Designing a nanobody against a RelE/ParE family toxin

The binder covers a mostly helical surface near the N-terminus of a type II toxin-antitoxin system RelE/ParE family toxin from the Terrabacteria group. Lysines and arginines lie there beside a stretch of hydrophobic side chains. Every structure and binding effect described here is computed, and none is measured.

Target sequence: MIVPKSVARDLKKLPRGDIARLFGTLESLASDPRPPGCVKLKTKDLGEYRVRVGSYRILYDIDDGELAVAIIAVKRRAEDTYKK

Starting nanobody (VHH) sequence: EVKLVESGGGLVQPGGSLRLSCAASGSGSRSYIMGWYRQTPGKQRDLVADIFLGVDITYGDSVKGRFTISRDNTKNTVYLQMNSLKPEDTAVYYCYGVGSGGRDYWGQGTQVTVSS

A model of the two together, with the target as the first chain:
Amino acid sequence: MIVPKSVARDLKKLPRGDIARLFGTLESLASDPRPPGCVKLKTKDLGEYRVRVGSYRILYDIDDGELAVAIIAVKRRAEDTYKK
Amino acid sequence: EVKLVESGGGLVQPGGSLRLSCAASGSGSRSYIMGWYRQTPGKQRDLVADIFLGVDITYGDSVKGRFTISRDNTKNTVYLQMNSLKPEDTAVYYCYGVGSGGRDYWGQGTQVTVSS
């Protein structure tokens, strides 16, 4: 699993309980990149896939050839709505 | 149930080097923060270095440029390479981690002594 440094810095700012939940999902994506509830997105600028974790969304790409998941962004639902 | 085990401490002369290791084991041992703190008698624990999500590294000011933290993802192990050691680096070094449940884990500590 690949996590950009910018994404890690954004996650570090979140409440500790939220980081723990998001980390649990990130670990699960490494072994099952297409879990129930993942959504394939139309626009690759936002990543190929999205999963929800509480009030957050994880945006990511899957490389089936390398069996790797690349994290693109982690966004809060309300923040995304106002900032788009 | 997470266990952190430090190794690599000892006595070294000023200007010398040591490499500390910390292996994490047990249920829930995957951690999003792993790193090192140090403590001298009568003082609080000070951050030496940590890694967030395996990519975002922070160093304490007094060790920056001399110490290097790294992580072996295949072994769930974190390392601290300590170069250009000074008597002021003498302390008990604790491995530290924060796991998937947000729970803190501490090692038992390993003594590092820098003396001629």

Numbering is sequential along each chain, with no antibody scheme. At the start, the binder's CDR1 lays R30 and Y32 against target F23, with R30 also forming a salt bridge to target E27. In CDR2, F52 and L53 cover target A8 and L11, while D56 and T58 make polar contacts with target K12. CDR3 reaches target F23 through S100 and target R16 through G102 and D104. Each design mutates the incumbent, the best binder up to that point, and is compared with it.

G102->D, in CDR3, is predicted to improve binding. The glycine offers target R16 only a backbone hydrogen bond. Aspartate keeps that bond, rests against the arginine and adds a salt bridge, a plausible source of the gain. This design becomes the incumbent.

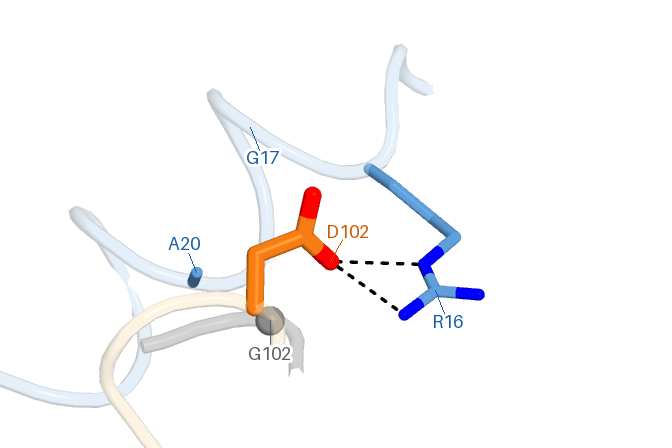
G102->D near target R16, G17 and A20, with the old side chain in gray, the new one in orange and target residues in blue. Throughout, dashed lines are the polar contacts of just the one model drawn; some don't hold up in repeat predictions, and the text doesn't count them.

After V55->I in CDR2, the binder is expected to bind more loosely. Valine lies against target K5, whereas the longer isoleucine meets V3 and A8 instead. That exchange does not obviously explain the loss, and valine stays.

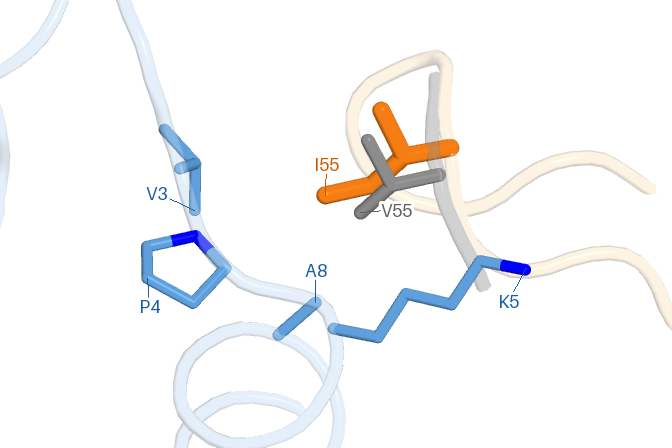
V55->I near target V3, P4, K5 and A8.

The variant with D56->I in CDR2 and V98->R in CDR3 shows improved predicted binding. I56 gives up a salt bridge to target K12 but lies along K5, A8, R9 and K12. Lysine and arginine have long hydrocarbon stems, so a basic patch can accommodate a hydrophobic partner. R98 touches target R16, as valine did, but brings a like charge close to it. Both mutations are carried forward, and their shares of the gain cannot be separated.

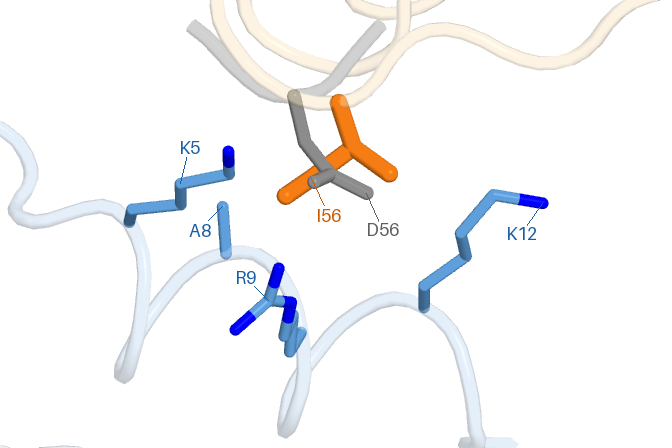
D56->I near target K5, A8, R9 and K12.

Predicted binding with F52->L worsens sharply. The CDR2 phenylalanine sits among target A8, L11, K12 and I19, and with leucine the complex cannot be modelled reliably. Leucine is hydrophobic too, so the site probably needs the ring's size or flat shape. F52 stays.

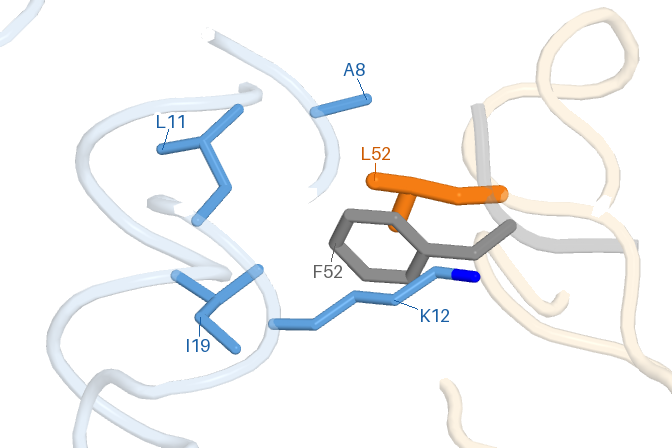
F52->L near target A8, L11, K12 and I19.

R98->E is predicted to leave the binder far looser than the incumbent. Glutamate keeps contact with target R16 and replaces the like-charge pairing with a salt bridge, which looks attractive. However, binder D102 loses its backbone hydrogen bond to R16 and its contact with A20, and binder I56 comes away from K12. The new pairing may disturb the fit elsewhere, so R98 is kept.

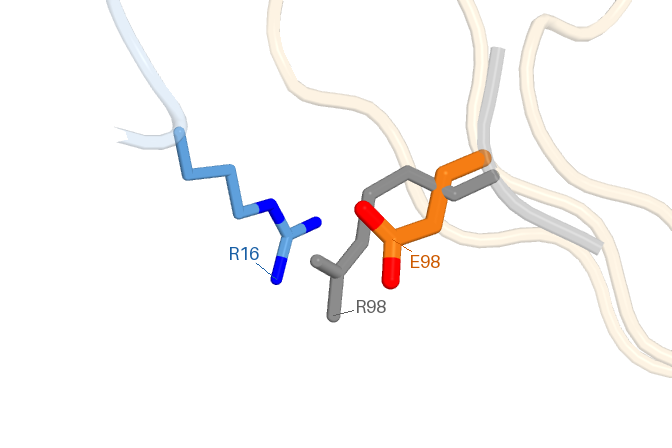
R98->E beside target R16.

The variant with V55->I and R103->E is predicted to bind about as well as the incumbent. V55 now only grazes target V3, K5 and A8, and isoleucine settles against all three. CDR3 position 103 stays at the fringe of target R16 with either charge. Neither mutation is retained.

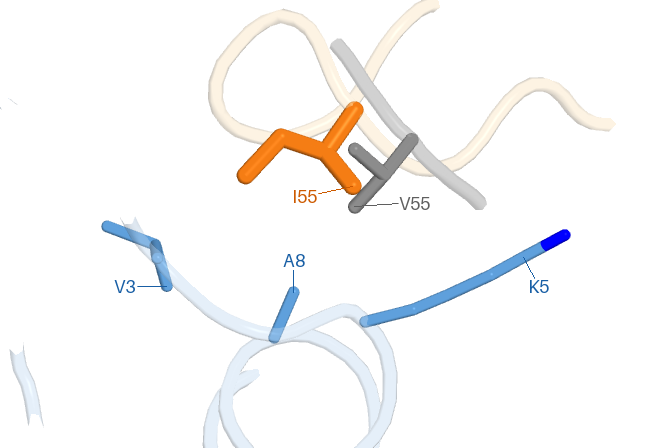
V55->I near target V3, K5 and A8.

Together, I56->T and G99->Q are expected to impair binding severely. The model finds no dependable placement for this binder. Threonine shortens the side chain that spans target K5, A8, R9 and K12 and makes it more polar. Glutamine adds bulk to a CDR3 glycine that just brushes target F23. Either could be responsible, and both are dropped.

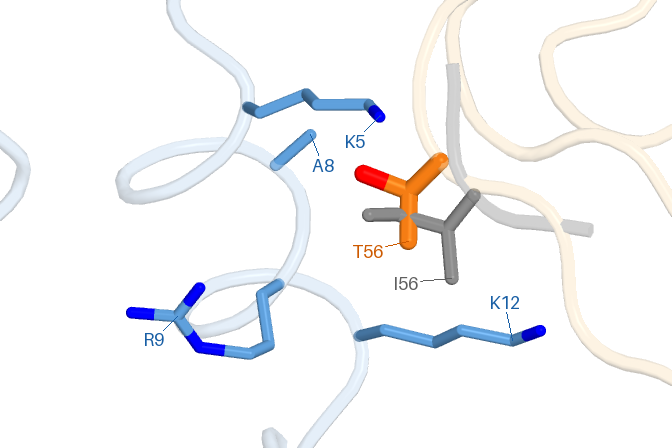
I56->T near target K5, A8, R9 and K12.

After T58->I and R98->V, the binder is predicted to bind far more loosely. T58 makes only a glancing contact with target K12, while R98 rests against target R16, and the variant's position on the target is uncertain. Earlier designs dock with V98, so valine alone is not an established cause. The incumbent stands.

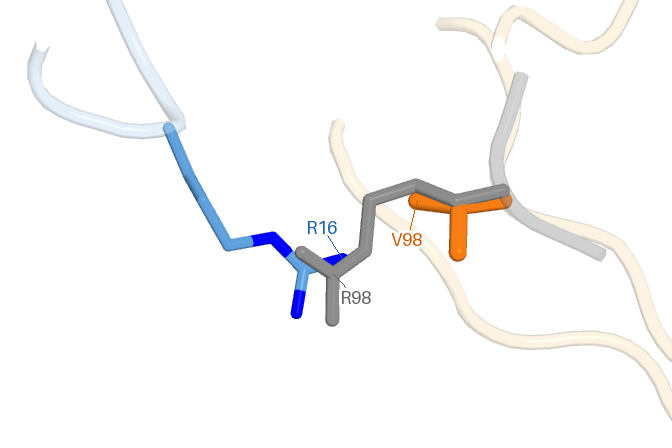
R98->V beside target R16.

The variant with F52->L and L53->A shows greatly reduced predicted binding, and no trustworthy complex emerges. These neighbors normally cover target A8, L11, K12, I19 and F23 between them, so shrinking both presumably leaves that patch underfilled. F52->L is already very damaging alone, which leaves the cost of the alanine unknown. Both are discarded.

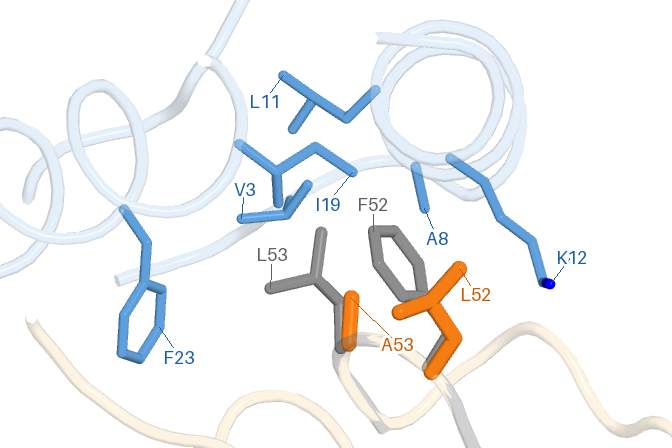
F52->L and L53->A, laid onto the earlier design's pose, near target V3, A8, L11, K12, I19 and F23.

Modelled binding with R98->E and R103->Y worsens greatly. In the incumbent, R98 lies against target R16 and R103 skims it, but the variant cannot be placed with any assurance. The result agrees with R98->E alone, and tyrosine evidently offers no rescue. Both arginines stay.

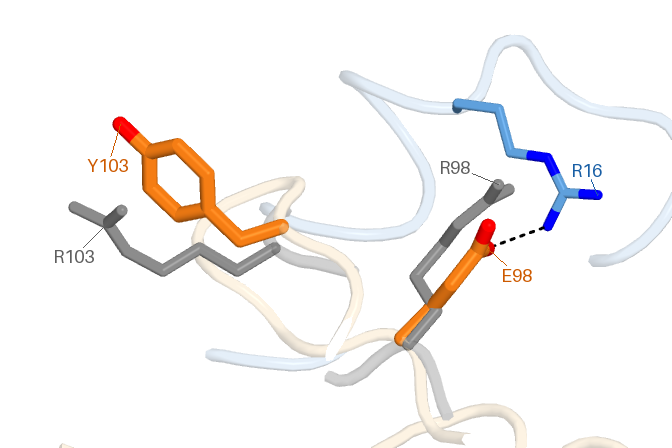
R98->E and R103->Y near target R16.

V55->I with G101->D is expected to make the binder tighter than the incumbent. Isoleucine again firms up light contacts with target V3, K5 and A8, while CDR3 position 101 has no lasting contact as glycine or aspartate. Binder R30 loses its packing against E27, and binder L53 its packing against L11. Aspartate might influence the loop's shape or overall charge, but it is never tested alone. The pair is carried forward, although I55 has now appeared in a worse, an equal and a better design, so its value seems to depend on context.

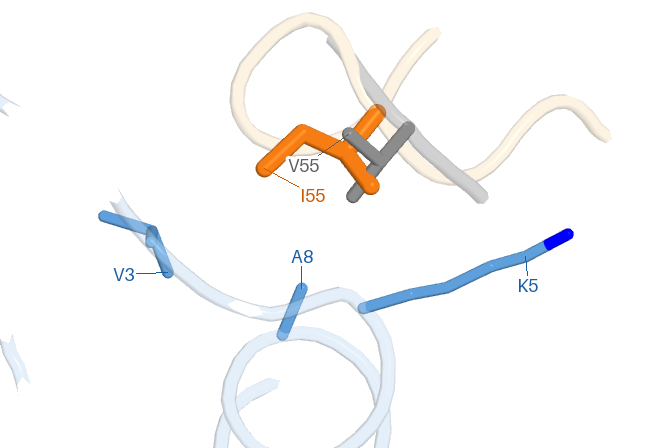
V55->I near target V3, K5 and A8.

The S31->F variant is predicted to bind the target better. This CDR1 position makes only marginal contact with target F23 before and after, so the contacts do not explain the gain. F31 joins the incumbent.

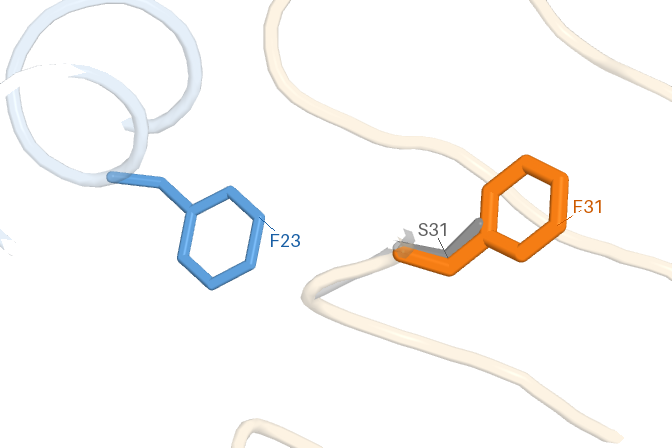
S31->F beside target F23.

Y32->W with D104->M is predicted to impair binding badly. Tyrosine covers target I19, A20 and F23, and the bulkier tryptophan misses A20. Uncharged methionine cannot keep the salt bridge to target R16 and makes no persistent contact. Binder D102 also loses its backbone hydrogen bond to R16. Two parts of the interface change at once, so neither mutation can take the whole blame, and neither is kept.

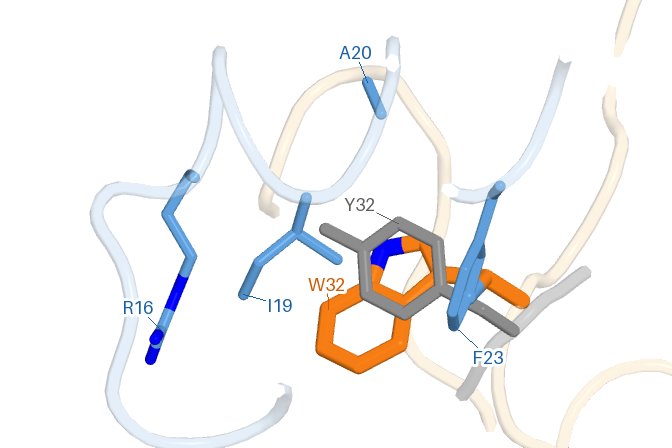
Y32->W near target R16, I19, A20 and F23.

After S100->R, the binder is expected to bind as before. The CDR3 serine lightly touches target A20, F23, G24 and E27, while arginine leans on G24 and forms a salt bridge with E27. The cost of desolvating and ordering a long charged side chain may cancel that benefit. Serine stays.

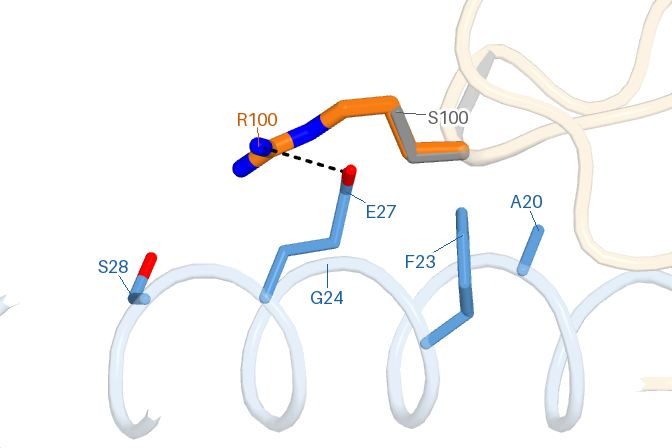
S100->R near target A20, F23, G24, E27 and S28.

The variant with F31->Y and T58->W shows much reduced predicted binding. Tyrosine grazes target F23 just as phenylalanine does. Tryptophan loses threonine's faint contact with target K12, and binder I56 also parts from that lysine. Bulk at 58 may unsettle CDR2, but the added hydroxyl at 31 cannot be excluded as a cause. Both are rejected.

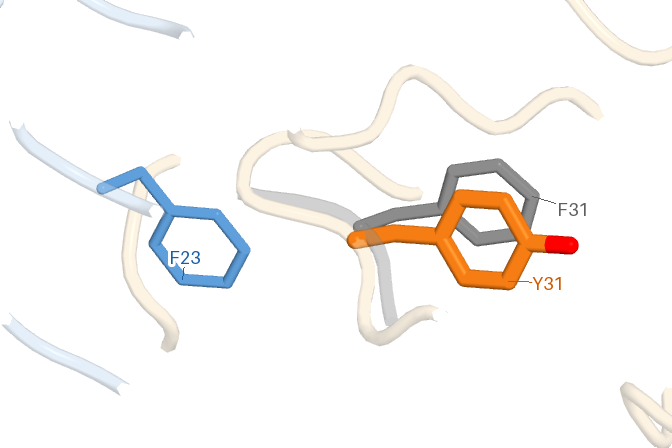
F31->Y beside target F23.

Expected binding with L53->E worsens steeply, and the model no longer settles on a credible complex. Leucine lies against target A8 and F23, neither of which can compensate for a buried carboxylate. The position seems to need a nonpolar side chain, and L53 stays.

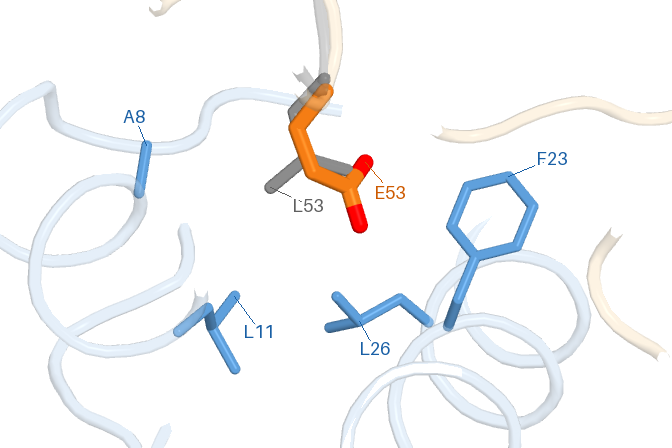
L53->E, laid onto the earlier design's pose, near target A8, L11, F23 and L26.

Y32->F with D102->E is predicted to leave the binder looser than the incumbent. Phenylalanine preserves the contacts with target I19, A20 and F23. Glutamate still reaches A20 but loses the salt bridge, backbone hydrogen bond and packing with target R16, while binder T58 gains a hydrogen bond to K12. The longer acid is the natural suspect, though the missing tyrosine hydroxyl may also matter. Neither mutation is kept.

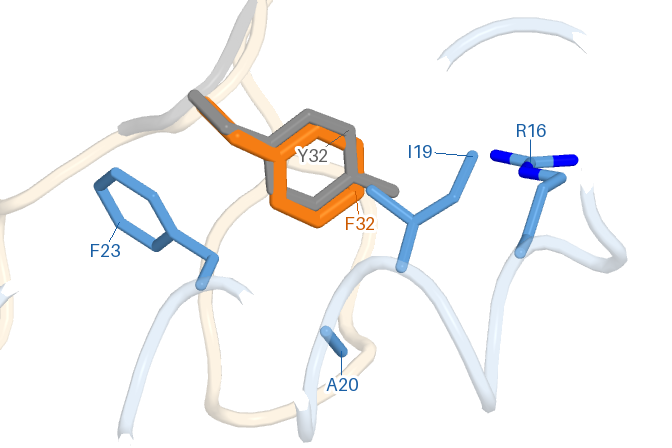
Y32->F near target R16, I19, A20 and F23.

The best design overall carries S31->F, V55->I, D56->I, V98->R, G101->D and G102->D. It is predicted to bind far better than the starting nanobody, and its interface is modelled with confidence.

Final sequence: EVKLVESGGGLVQPGGSLRLSCAASGSGSRFYIMGWYRQTPGKQRDLVADIFLGIIITYGDSVKGRFTISRDNTKNTVYLQMNSLKPEDTAVYYCYGRGSDDRDYWGQGTQVTVSS

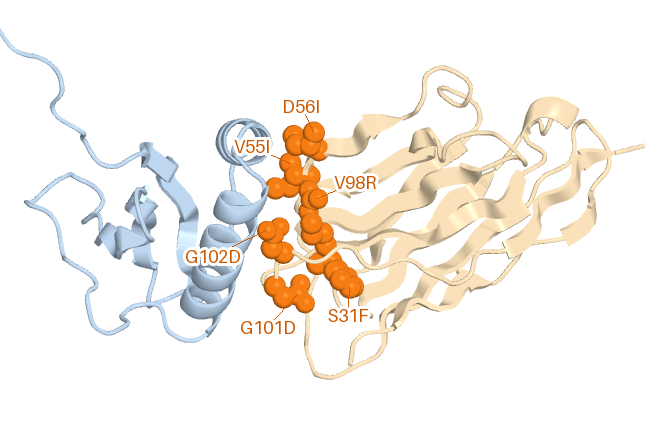
The whole final complex, with the target in pale blue, the binder in pale orange and side chains that differ from the start as orange spheres.

The predictions favor a hydrophobic center on the binder: the ring of F52 against target A8, L11, K12 and I19, nonpolar L53 against A8 and F23, and Y32 over I19, A20 and F23. I55 and I56 extend this cover to target V3, A8 and the nearby basic side chains, though each enters with a second mutation. Phenylalanine is favored over serine at binder position 31, for reasons the contacts leave open.

Around that center, the predictions favor short acids at binder positions 102 and 104 to hold target R16, with the clearest evidence for D102. R98 is preferred to glutamate despite its charge, and R30 pairs with target E27. Avoid shrinking F52, charging L53 or placing an acid at 98. Be wary of bulk at 58, a polar residue at 56 and replacements for Y32, D102 or D104, which fare poorly in the combinations tried. On this surface, an added salt bridge brings a predicted gain only in some places, so check what happens to the rest of the interface.